# Editing a minibinder against a Strongyloidea phospholipase A2 domain-containing protein

Target sequence: MFYNNKLLKFFLLAALSLIPKSSSRLICGIDVFTGTIMEMHIKFDCRKRLGAHRKCCTAHGVCYKLKMPWKECDKKYCECVHEIAEKVRGKCKNHAKNFCKIVKDNGRFVYHLLQKG

Starting minibinder, 75 residues: QTLVEEAQELAKELGFSAEQQMLVKIMGQLIDDRMQPSDDEDDEDGGGTEEERQEMRNEMVAILLGYIASVVANQ

This is the structural model for those sequences.
């Protein structure tokens, strides 16, 4: 496979200038880029539940940062967002379910990275 | 091929760590249309036109590309 490293690097840096400057983000204990995408989904499809999602994410991020057992952190996060899902329909419900699945499937890698640090 | 697959291939080609490749995967999963069609006529707060939804998806792709660029810049 081939690519022009210099041109690719300039293109990628130009793409950074297209990211909205004032974007807020969900802080879920993963990364800032993922949190921004998660919040965009909630703001667009589920705005009235944004506060509830922020609480679920913050608790999860704190759980990881305090190095609590990752399985319990993920379980509590999923219970939190499933509670939101029970109160809503449509895309709003699907986002809550999808966030739980993504965290359960992938969060342990992020957790173990934090343990090395 | 999907955006997720292209982004994963690019990340591997650029020498990303396993953790960095996992973050690319996570963002790709969030951007991919894994949402079921809604039976409700409206979302609680909103939703936009199809054009607005496409613009939101384009912004999410730009965010993913921004992450990839940040990793390259730190290499």
């Amino acid at each position: 496979m081939f690519y022009n490293n210099k041109l690719l690097k300039f293109f990628l840096l130009a793409a950074l200038s297209l990211i909205p400057k004032s974007s807020s983000r969900l802080i879920c204990g993963i990364d800032v880029f993922t949190g921004t995408i998660m919040e965009m989904h909630i703001k667009f499809d589920c705005r009235k539940r944004l506060g509830a999602h922020r609480k679920c994410c913050t608790a999860h991020g704190v759980c990881y940062k305090l190095k609590m057992p990752w399985k319990e952190c993920d379980k509590k996060y999923c219970e939190c967002v499933h509670e939101i899902a029970e109160k809503v329909r449509g895309k709003c419900k699907n986002h809550a379910k999808n966030f739980c699945k993504i965290v359960k499937d992938n969060g342990r890698f992020v957790y173990h990275l934090l343990q090395k640090g | 091929q999907t955006l997720v697959e292209e982004a994963q291939e690019l990340a591997k080609e650029l020498g990303f760590s396993a953790e960095q490749q996992m973050l690319v995967k996570i963002m790709g999963q969030l951007i991919d249309d894994r949402m079921q069609p809604s039976d409700d006529e409206d979302d609680e707060d909103g939703g936009g036109t199809e054009e607005e939804r496409q613009e939101m998806r384009n912004e999410m792709v730009a965010i993913l590309l921004g992450y990839i660029a940040s990793v390259v810049a730190n290499q």

The site on this Strongyloidea protein was mostly helical. One stretch presented Phe33, Ile37, Met40, His41 and Phe44, and another Phe99, Ile102 and Asn106, while nearby loops carried the basic residues Arg47, Lys48, Arg49 and Arg89. The binder met the target's helices with its own helices 2 and 3, and the acidic loop between them reached toward the basic patch.

All structures and affinity changes here came from computational prediction, and no binding was measured. Each variant was made from the best design so far and compared with it.

## 1. R53I

R53I was expected to reduce affinity sharply. In binder helix 3, Arg53 had lain against target Phe44 and Lys91 and formed a salt bridge with target Asp45. Isoleucine kept only the Phe44 contact. Losing the charge pair probably outweighed any relief from removing a positive charge near Lys91. The starting design was kept.

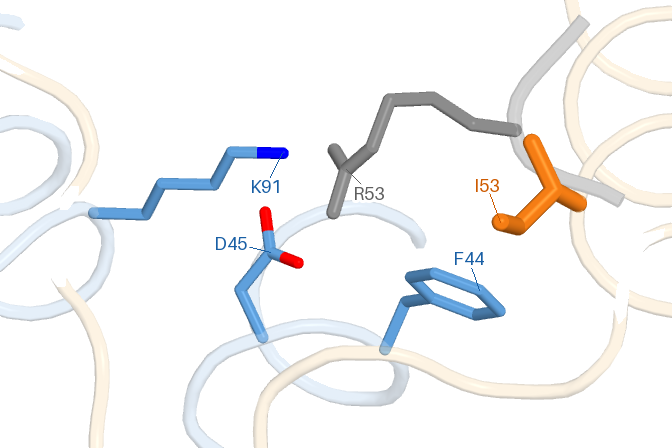
R53I beside target Phe44, Asp45 and Lys91, with the old side chain in gray, the new one in orange and target residues in blue. Only one of the repeated predictions is pictured each time, with dashes for its possible hydrogen bonds; the text counts only contacts that most of the models share.

## 2. A62Q

With A62Q, predicted affinity was essentially unchanged. Ala62 in binder helix 3 had only grazed target Ile19, and the longer glutamine reached target Leu18. A polar side chain presumably gained little from that hydrophobic neighbour, and the edit was not kept.

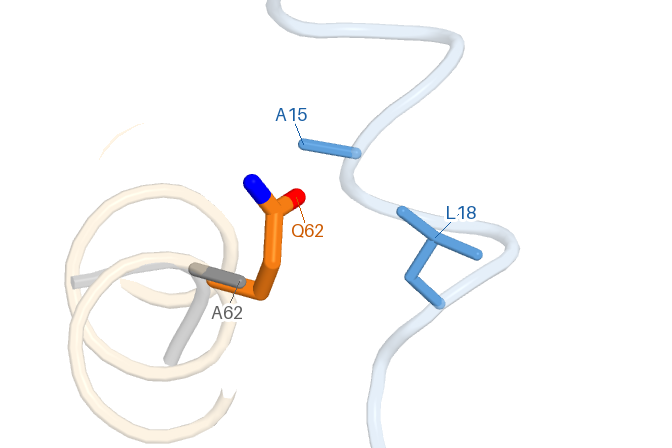
A62Q with target Ala15 and Leu18.

## 3. I26A

Predicted affinity decreased with I26A. Both isoleucine and alanine at this helix 2 position touched target Asn106, but a methyl group buries less surface, which may explain the drop. The binder's loop also lost the salt bridge from its Asp40 to target Arg89 and the hydrogen bond from its Asp45 to the target Arg47 backbone. Ile26 stayed.

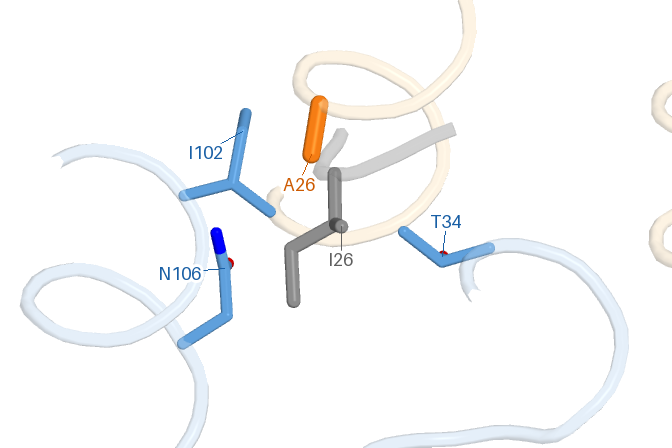
I26A with target Thr34, Ile102 and Asn106.

## 4. G66A

G66A left predicted affinity about where it was. Gly66 in binder helix 3 had skimmed target Leu16, Ile19 and Phe33, and the added methyl settled against Ile19. Binder Met35 gained contact with target Asn98, while binder Asp40 let go of target Arg89. With no net benefit, glycine remained.

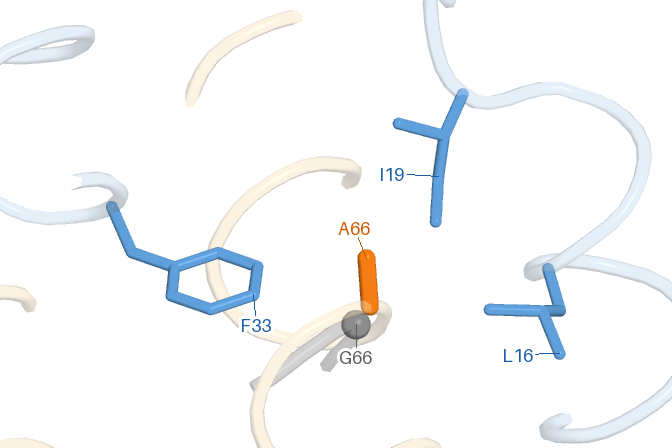
G66A with target Leu16, Ile19 and Phe33.

## 5. M60Q/I63L/A69E

Predicted affinity was lower for M60Q/I63L/A69E, all in binder helix 3. Gln60 still touched target Ile37 and Met40 and now hydrogen-bonded to target His41. Leu63 held target Phe33 and Thr36 but lost Ile37 and Met40, and Glu69 gave up alanine's contacts with target Leu12 and Leu16.

The binder also shifted, bringing its Ile26 and Leu30 against target Thr34. Poorer hydrophobic packing was a plausible cause, but no single edit could be blamed, and all were dropped.

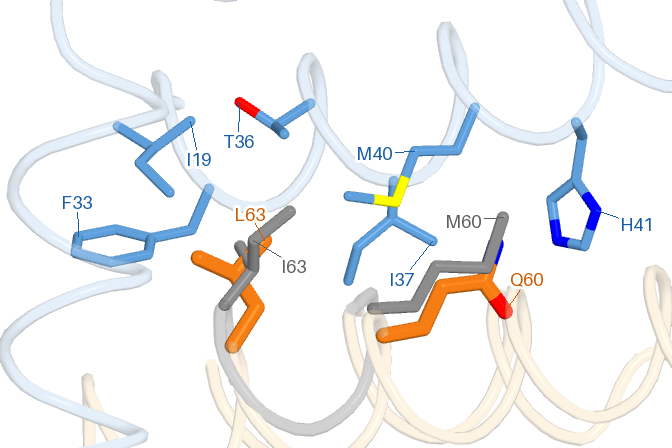
I63L and M60Q with target Ile19, Phe33, Thr36, Ile37, Met40 and His41.

## 6. M60R

M60R was expected to reduce affinity. Arginine retained methionine's contacts with target Ile37, Met40 and His41 and added a hydrogen bond to His41, while binder Asp40 lost target Arg89. As with glutamine, the new hydrogen bond came with no overall gain, suggesting that this largely greasy patch preferred a nonpolar partner. Met60 was retained.

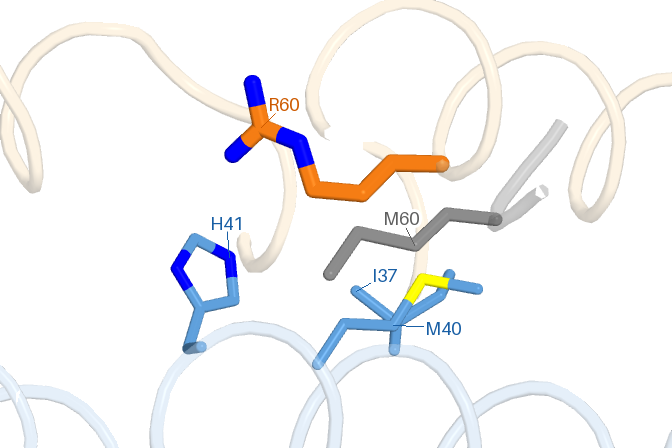
M60R with target Ile37, Met40 and His41.

## 7. L10M

L10M made no appreciable difference to predicted affinity and was set aside. Leu10 in binder helix 1 had just brushed target Leu8, and methionine found no lasting partner. The salt bridge from binder Asp40 to target Arg89 vanished again, apparently at little cost.

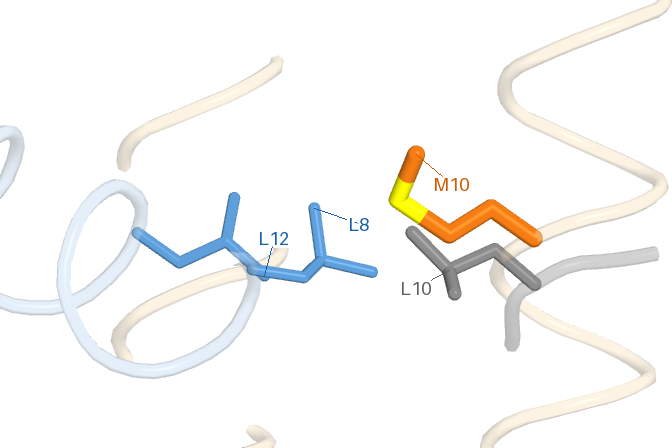
L10M with target Leu8 and Leu12.

## 8. L23F/E44D/R53L

Predicted affinity decreased steeply with L23F/E44D/R53L. In binder helix 2, Phe23 kept leucine's contact with target Asp31 and added Ile30, Val110 and Leu113. In the binder's loop, the shorter Asp44 lost glutamate's salt bridge to target Arg49. Binder Leu53 made no stable contact, forfeiting arginine's bridge to target Asp45.

Given the result for R53I, removing Arg53 was the leading suspect, although the edits were not separated here. None was carried forward.

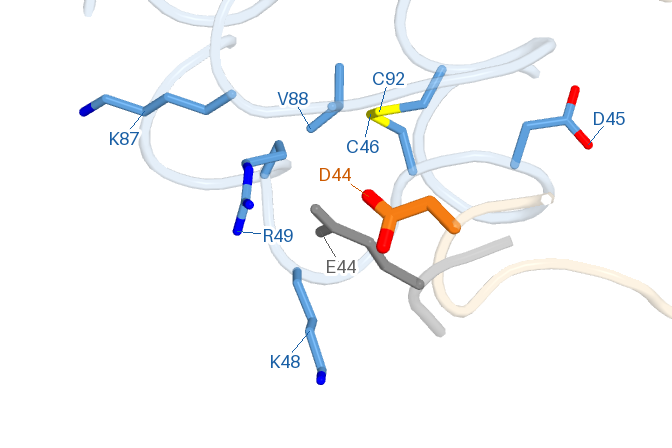
E44D with nearby target residues, including Lys48, Arg49 and Val88.

## 9. E13K

For E13K, predicted affinity held steady. Glu13 in binder helix 1 had made only glancing contact with target Met1, and lysine had no consistent partner. The hydrogen bond from binder Asp45 to the target Arg47 backbone disappeared without evident penalty. The starting design remained the best design so far.

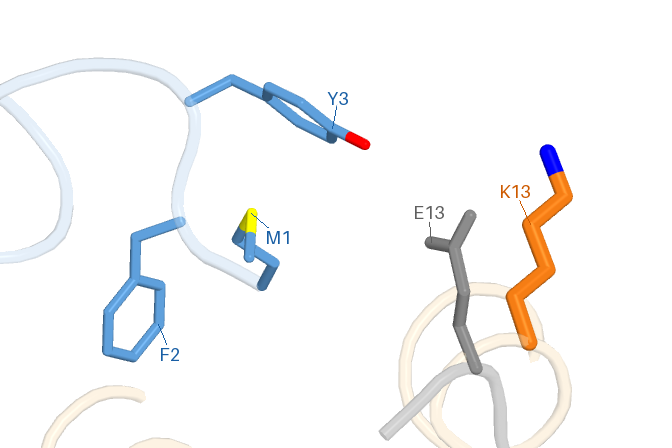
E13K with target Met1, Phe2 and Tyr3.

## 10. I63Y

Predicted affinity was far lower with I63Y. Binder Ile63 had nestled among target Phe33, Thr36, Ile37 and Met40. With tyrosine, the complex could not be modelled reliably, so the new contacts were unknown. The large ring may simply not have fitted, and the edit was discarded.

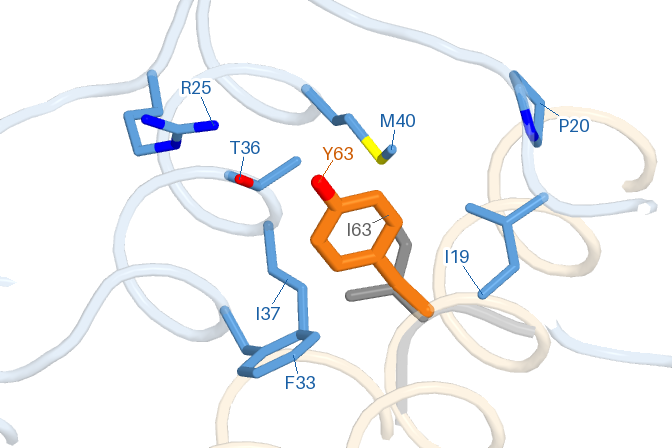
I63Y with surrounding target residues, including Phe33, Thr36, Ile37 and Met40.

## 11. M27F

M27F was expected to reduce affinity severely. Met27 in binder helix 2 had rested against target Phe33, Thr34 and Ile37, and no dependable binding arrangement emerged with phenylalanine. Both are hydrophobic, so shape was the likelier problem, since methionine can bend where a rigid ring cannot. Met27 stayed.

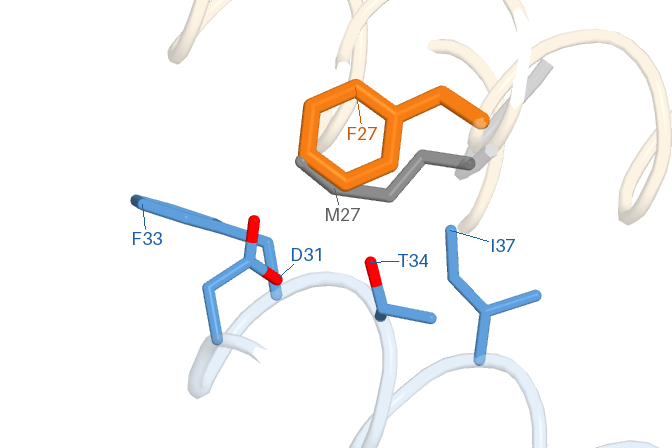
M27F with target Asp31, Phe33, Thr34 and Ile37.

## 12. L30K

L30K brought a large decrease in predicted affinity and was rejected. Leu30 in binder helix 2 had sat among target Ile37, Met38, Phe99 and Ile102, its backbone hydrogen-bonded to target His41. The lysine variant could not be placed on the target with confidence, probably because burying a charge in such a hydrophobic pocket is costly.

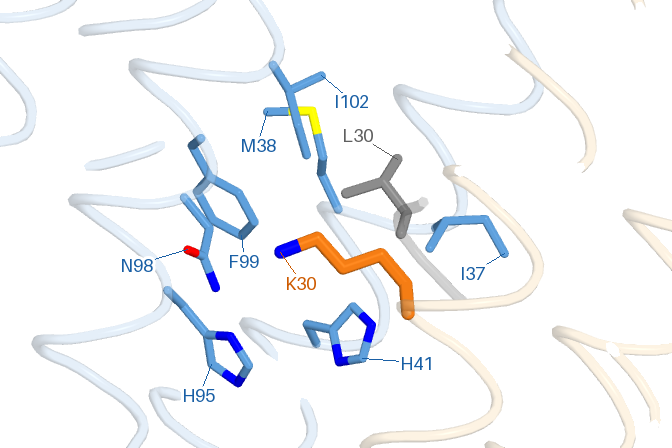
L30K with surrounding target residues, including Ile37, Met38, Phe99 and Ile102.

## 13. Q36E

Predicted affinity increased with Q36E. Gln36 in the binder's loop had leaned on target Asn94, which glutamate hardly reached, but the loop's other contacts changed. Binder Glu41 replaced Asp40 as the salt-bridge partner of target Arg89, and binder Asp42 gained a salt bridge and a backbone hydrogen bond with target Lys91. Binder Glu44 lost its bridge to target Arg49.

The benefit therefore seemed indirect, perhaps from a more acidic loop settling differently on a basic surface. This became the best design so far.

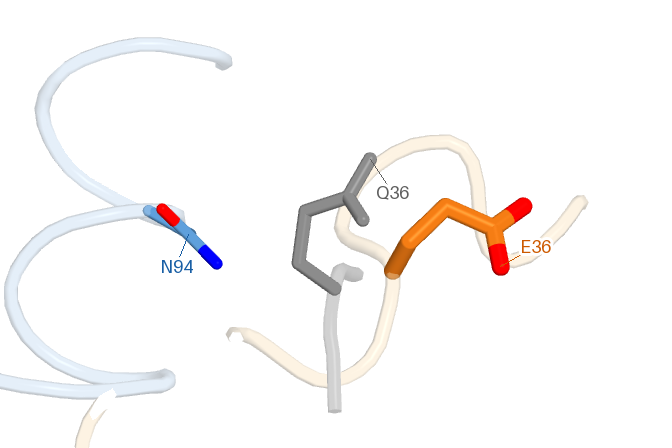
Q36E with target Asn94.

## 14. R34F

R34F was expected to enhance affinity. Arg34 in binder helix 2 had no regular target partner, whereas phenylalanine lay against target His41 and Phe44. Binder Glu36 also gained a backbone hydrogen bond to target Lys91.

Binder Gln29 lost a hydrogen bond to target Asn106, and binder Asp42 its salt bridge to Lys91, but the new packing among aromatic rings likely more than compensated. The edit was carried forward with Q36E.

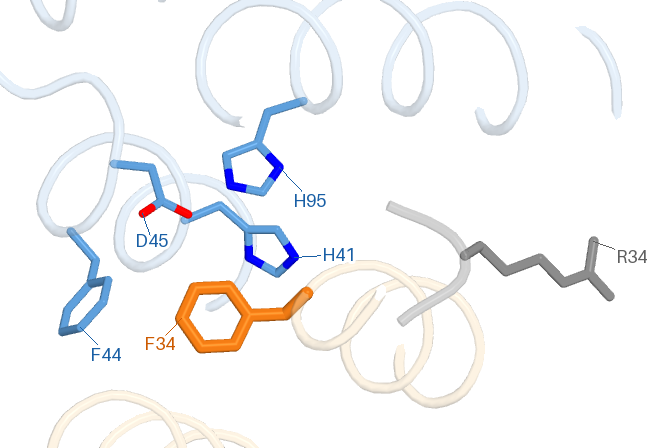
R34F with target His41, Phe44, Asp45 and His95, the old binder laid onto the new pose.

## 15. I63V

Predicted affinity scarcely moved with I63V. Binder Ile63 had by then been touching target Pro20, Phe33, Thr36 and Ile37, and valine kept all but Pro20. Set beside the tyrosine result, this suggested that the position tolerated a slightly smaller branched side chain much better than a bulky one. Isoleucine was kept.

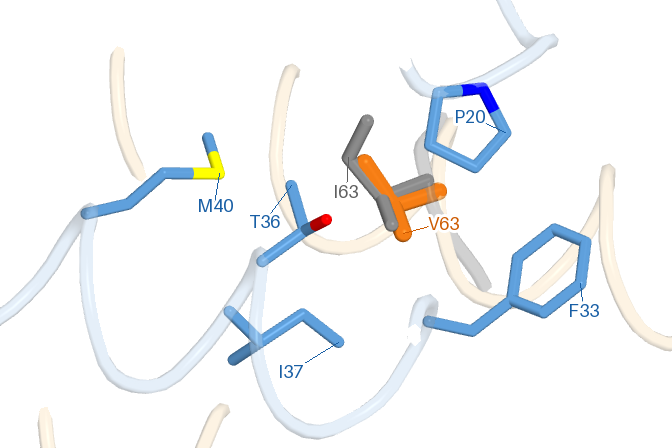
I63V with target Pro20, Phe33, Thr36, Ile37 and Met40.

## 16. G66A

G66A, tried on the updated design, again left predicted affinity much the same. Glycine had grazed target Ile19 and Phe33, and alanine added only a faint contact with target Leu16. Binder Asp33 and Asp43 lost their contacts with target Asn98 and Val88, respectively. The edit was not adopted.

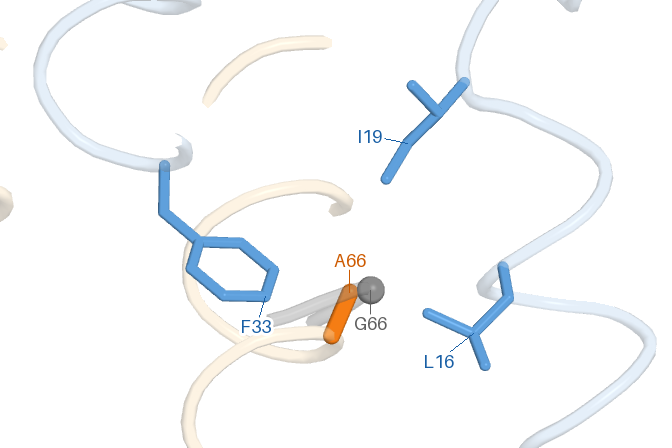
G66A with target Leu16, Ile19 and Phe33.

## 17. Q29R

With Q29R, predicted affinity was about level. Gln29 in binder helix 2 had been only loosely touching target Asn106, and arginine found no stable partner, so little seemed to be at stake. Binder Asp33 also slipped off target Asn98. Gln29 remained.

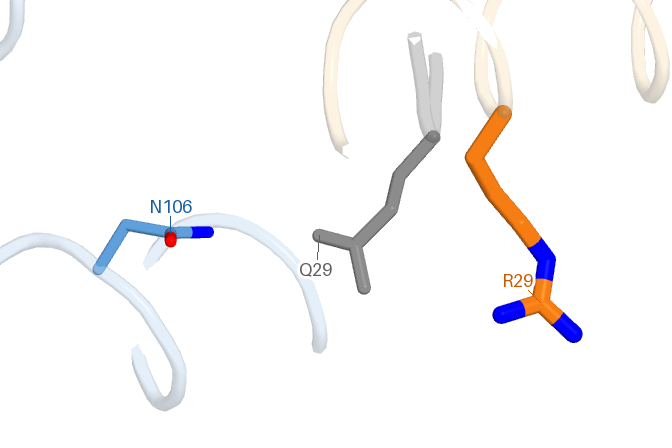
Q29R with target Asn106.

## 18. V4K

Predicted affinity was higher with V4K. Neither valine nor lysine at this helix 1 position made lasting contact with the target. The only gain was a distant hydrogen bond from binder Asp40 to the target Gly90 backbone, so the contacts did not really explain the result. The edit joined the best design so far.

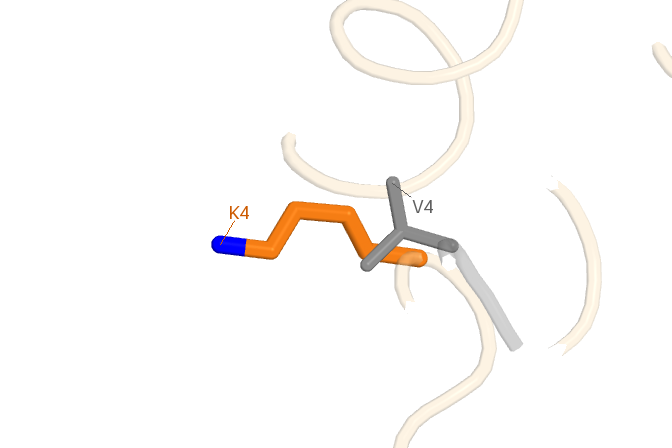
V4K, with no target residue close enough to be drawn.

## 19. E13K/L23K/D33N

E13K/L23K/D33N was expected to enhance affinity. Binder position 13 stayed clear of the target. In binder helix 2, Lys23 touched target Asp31 as leucine had, and Asn33 touched target Asn98 as aspartate had. Binder Met22 gained target Val110, binder Glu41 gained a backbone hydrogen bond to target Arg89, and binder Glu19 lost target Phe109.

Lysine could suit the acidic Asp31, though no salt bridge was modelled. E13K alone had been neutral on the starting design, but the credit here could not be assigned. All three edits were kept.

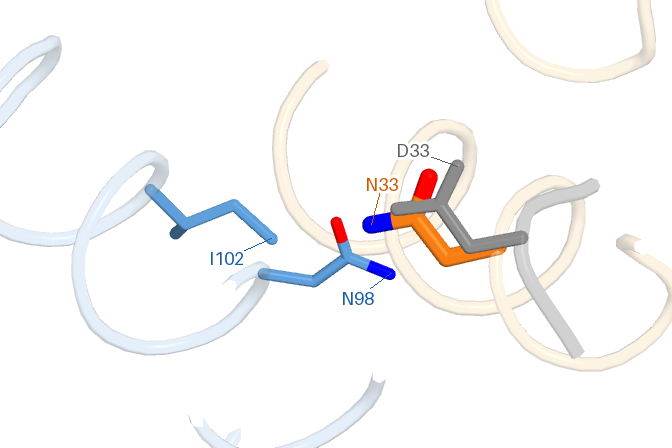
D33N with target Asn98 and Ile102.

## The best design

The overall best carried V4K/E13K/L23K/D33N/R34F/Q36E. Its interface was modelled with confidence, and its predicted affinity was far higher than that of the starting design.

Final sequence: QTLKEEAQELAKKLGFSAEQQMKVKIMGQLIDNFMEPSDDEDDEDGGGTEEERQEMRNEMVAILLGYIASVVANQ

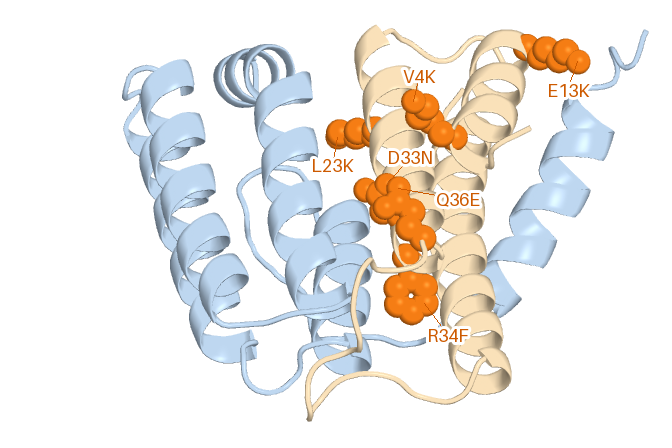
The whole final complex, with the target in pale blue, the binder in pale orange and side chains that differ from the start as orange spheres.

## What this target wants from a binder

The predictions favored a closely fitted hydrophobic core around target Ile37. That meant binder Leu30 in the pocket with target Met38, Phe99 and Ile102, flexible methionines at binder positions 27 and 60, and isoleucine or valine at 63. Binder position 26 did better with isoleucine than alanine. An aromatic ring was favored at binder position 34, beside target His41 and Phe44.

Next to the core, the predictions favored binder Arg53 paired with target Asp45, and an acidic binder loop, including Glu36, near target Lys48, Arg89 and Lys91. Individual loop salt bridges came and went and appeared less important than the one from Arg53.

The binder changes to avoid, on these predictions, were bulky rings at 27 or 63, charged side chains at 30 or 60, and an aliphatic replacement for Arg53.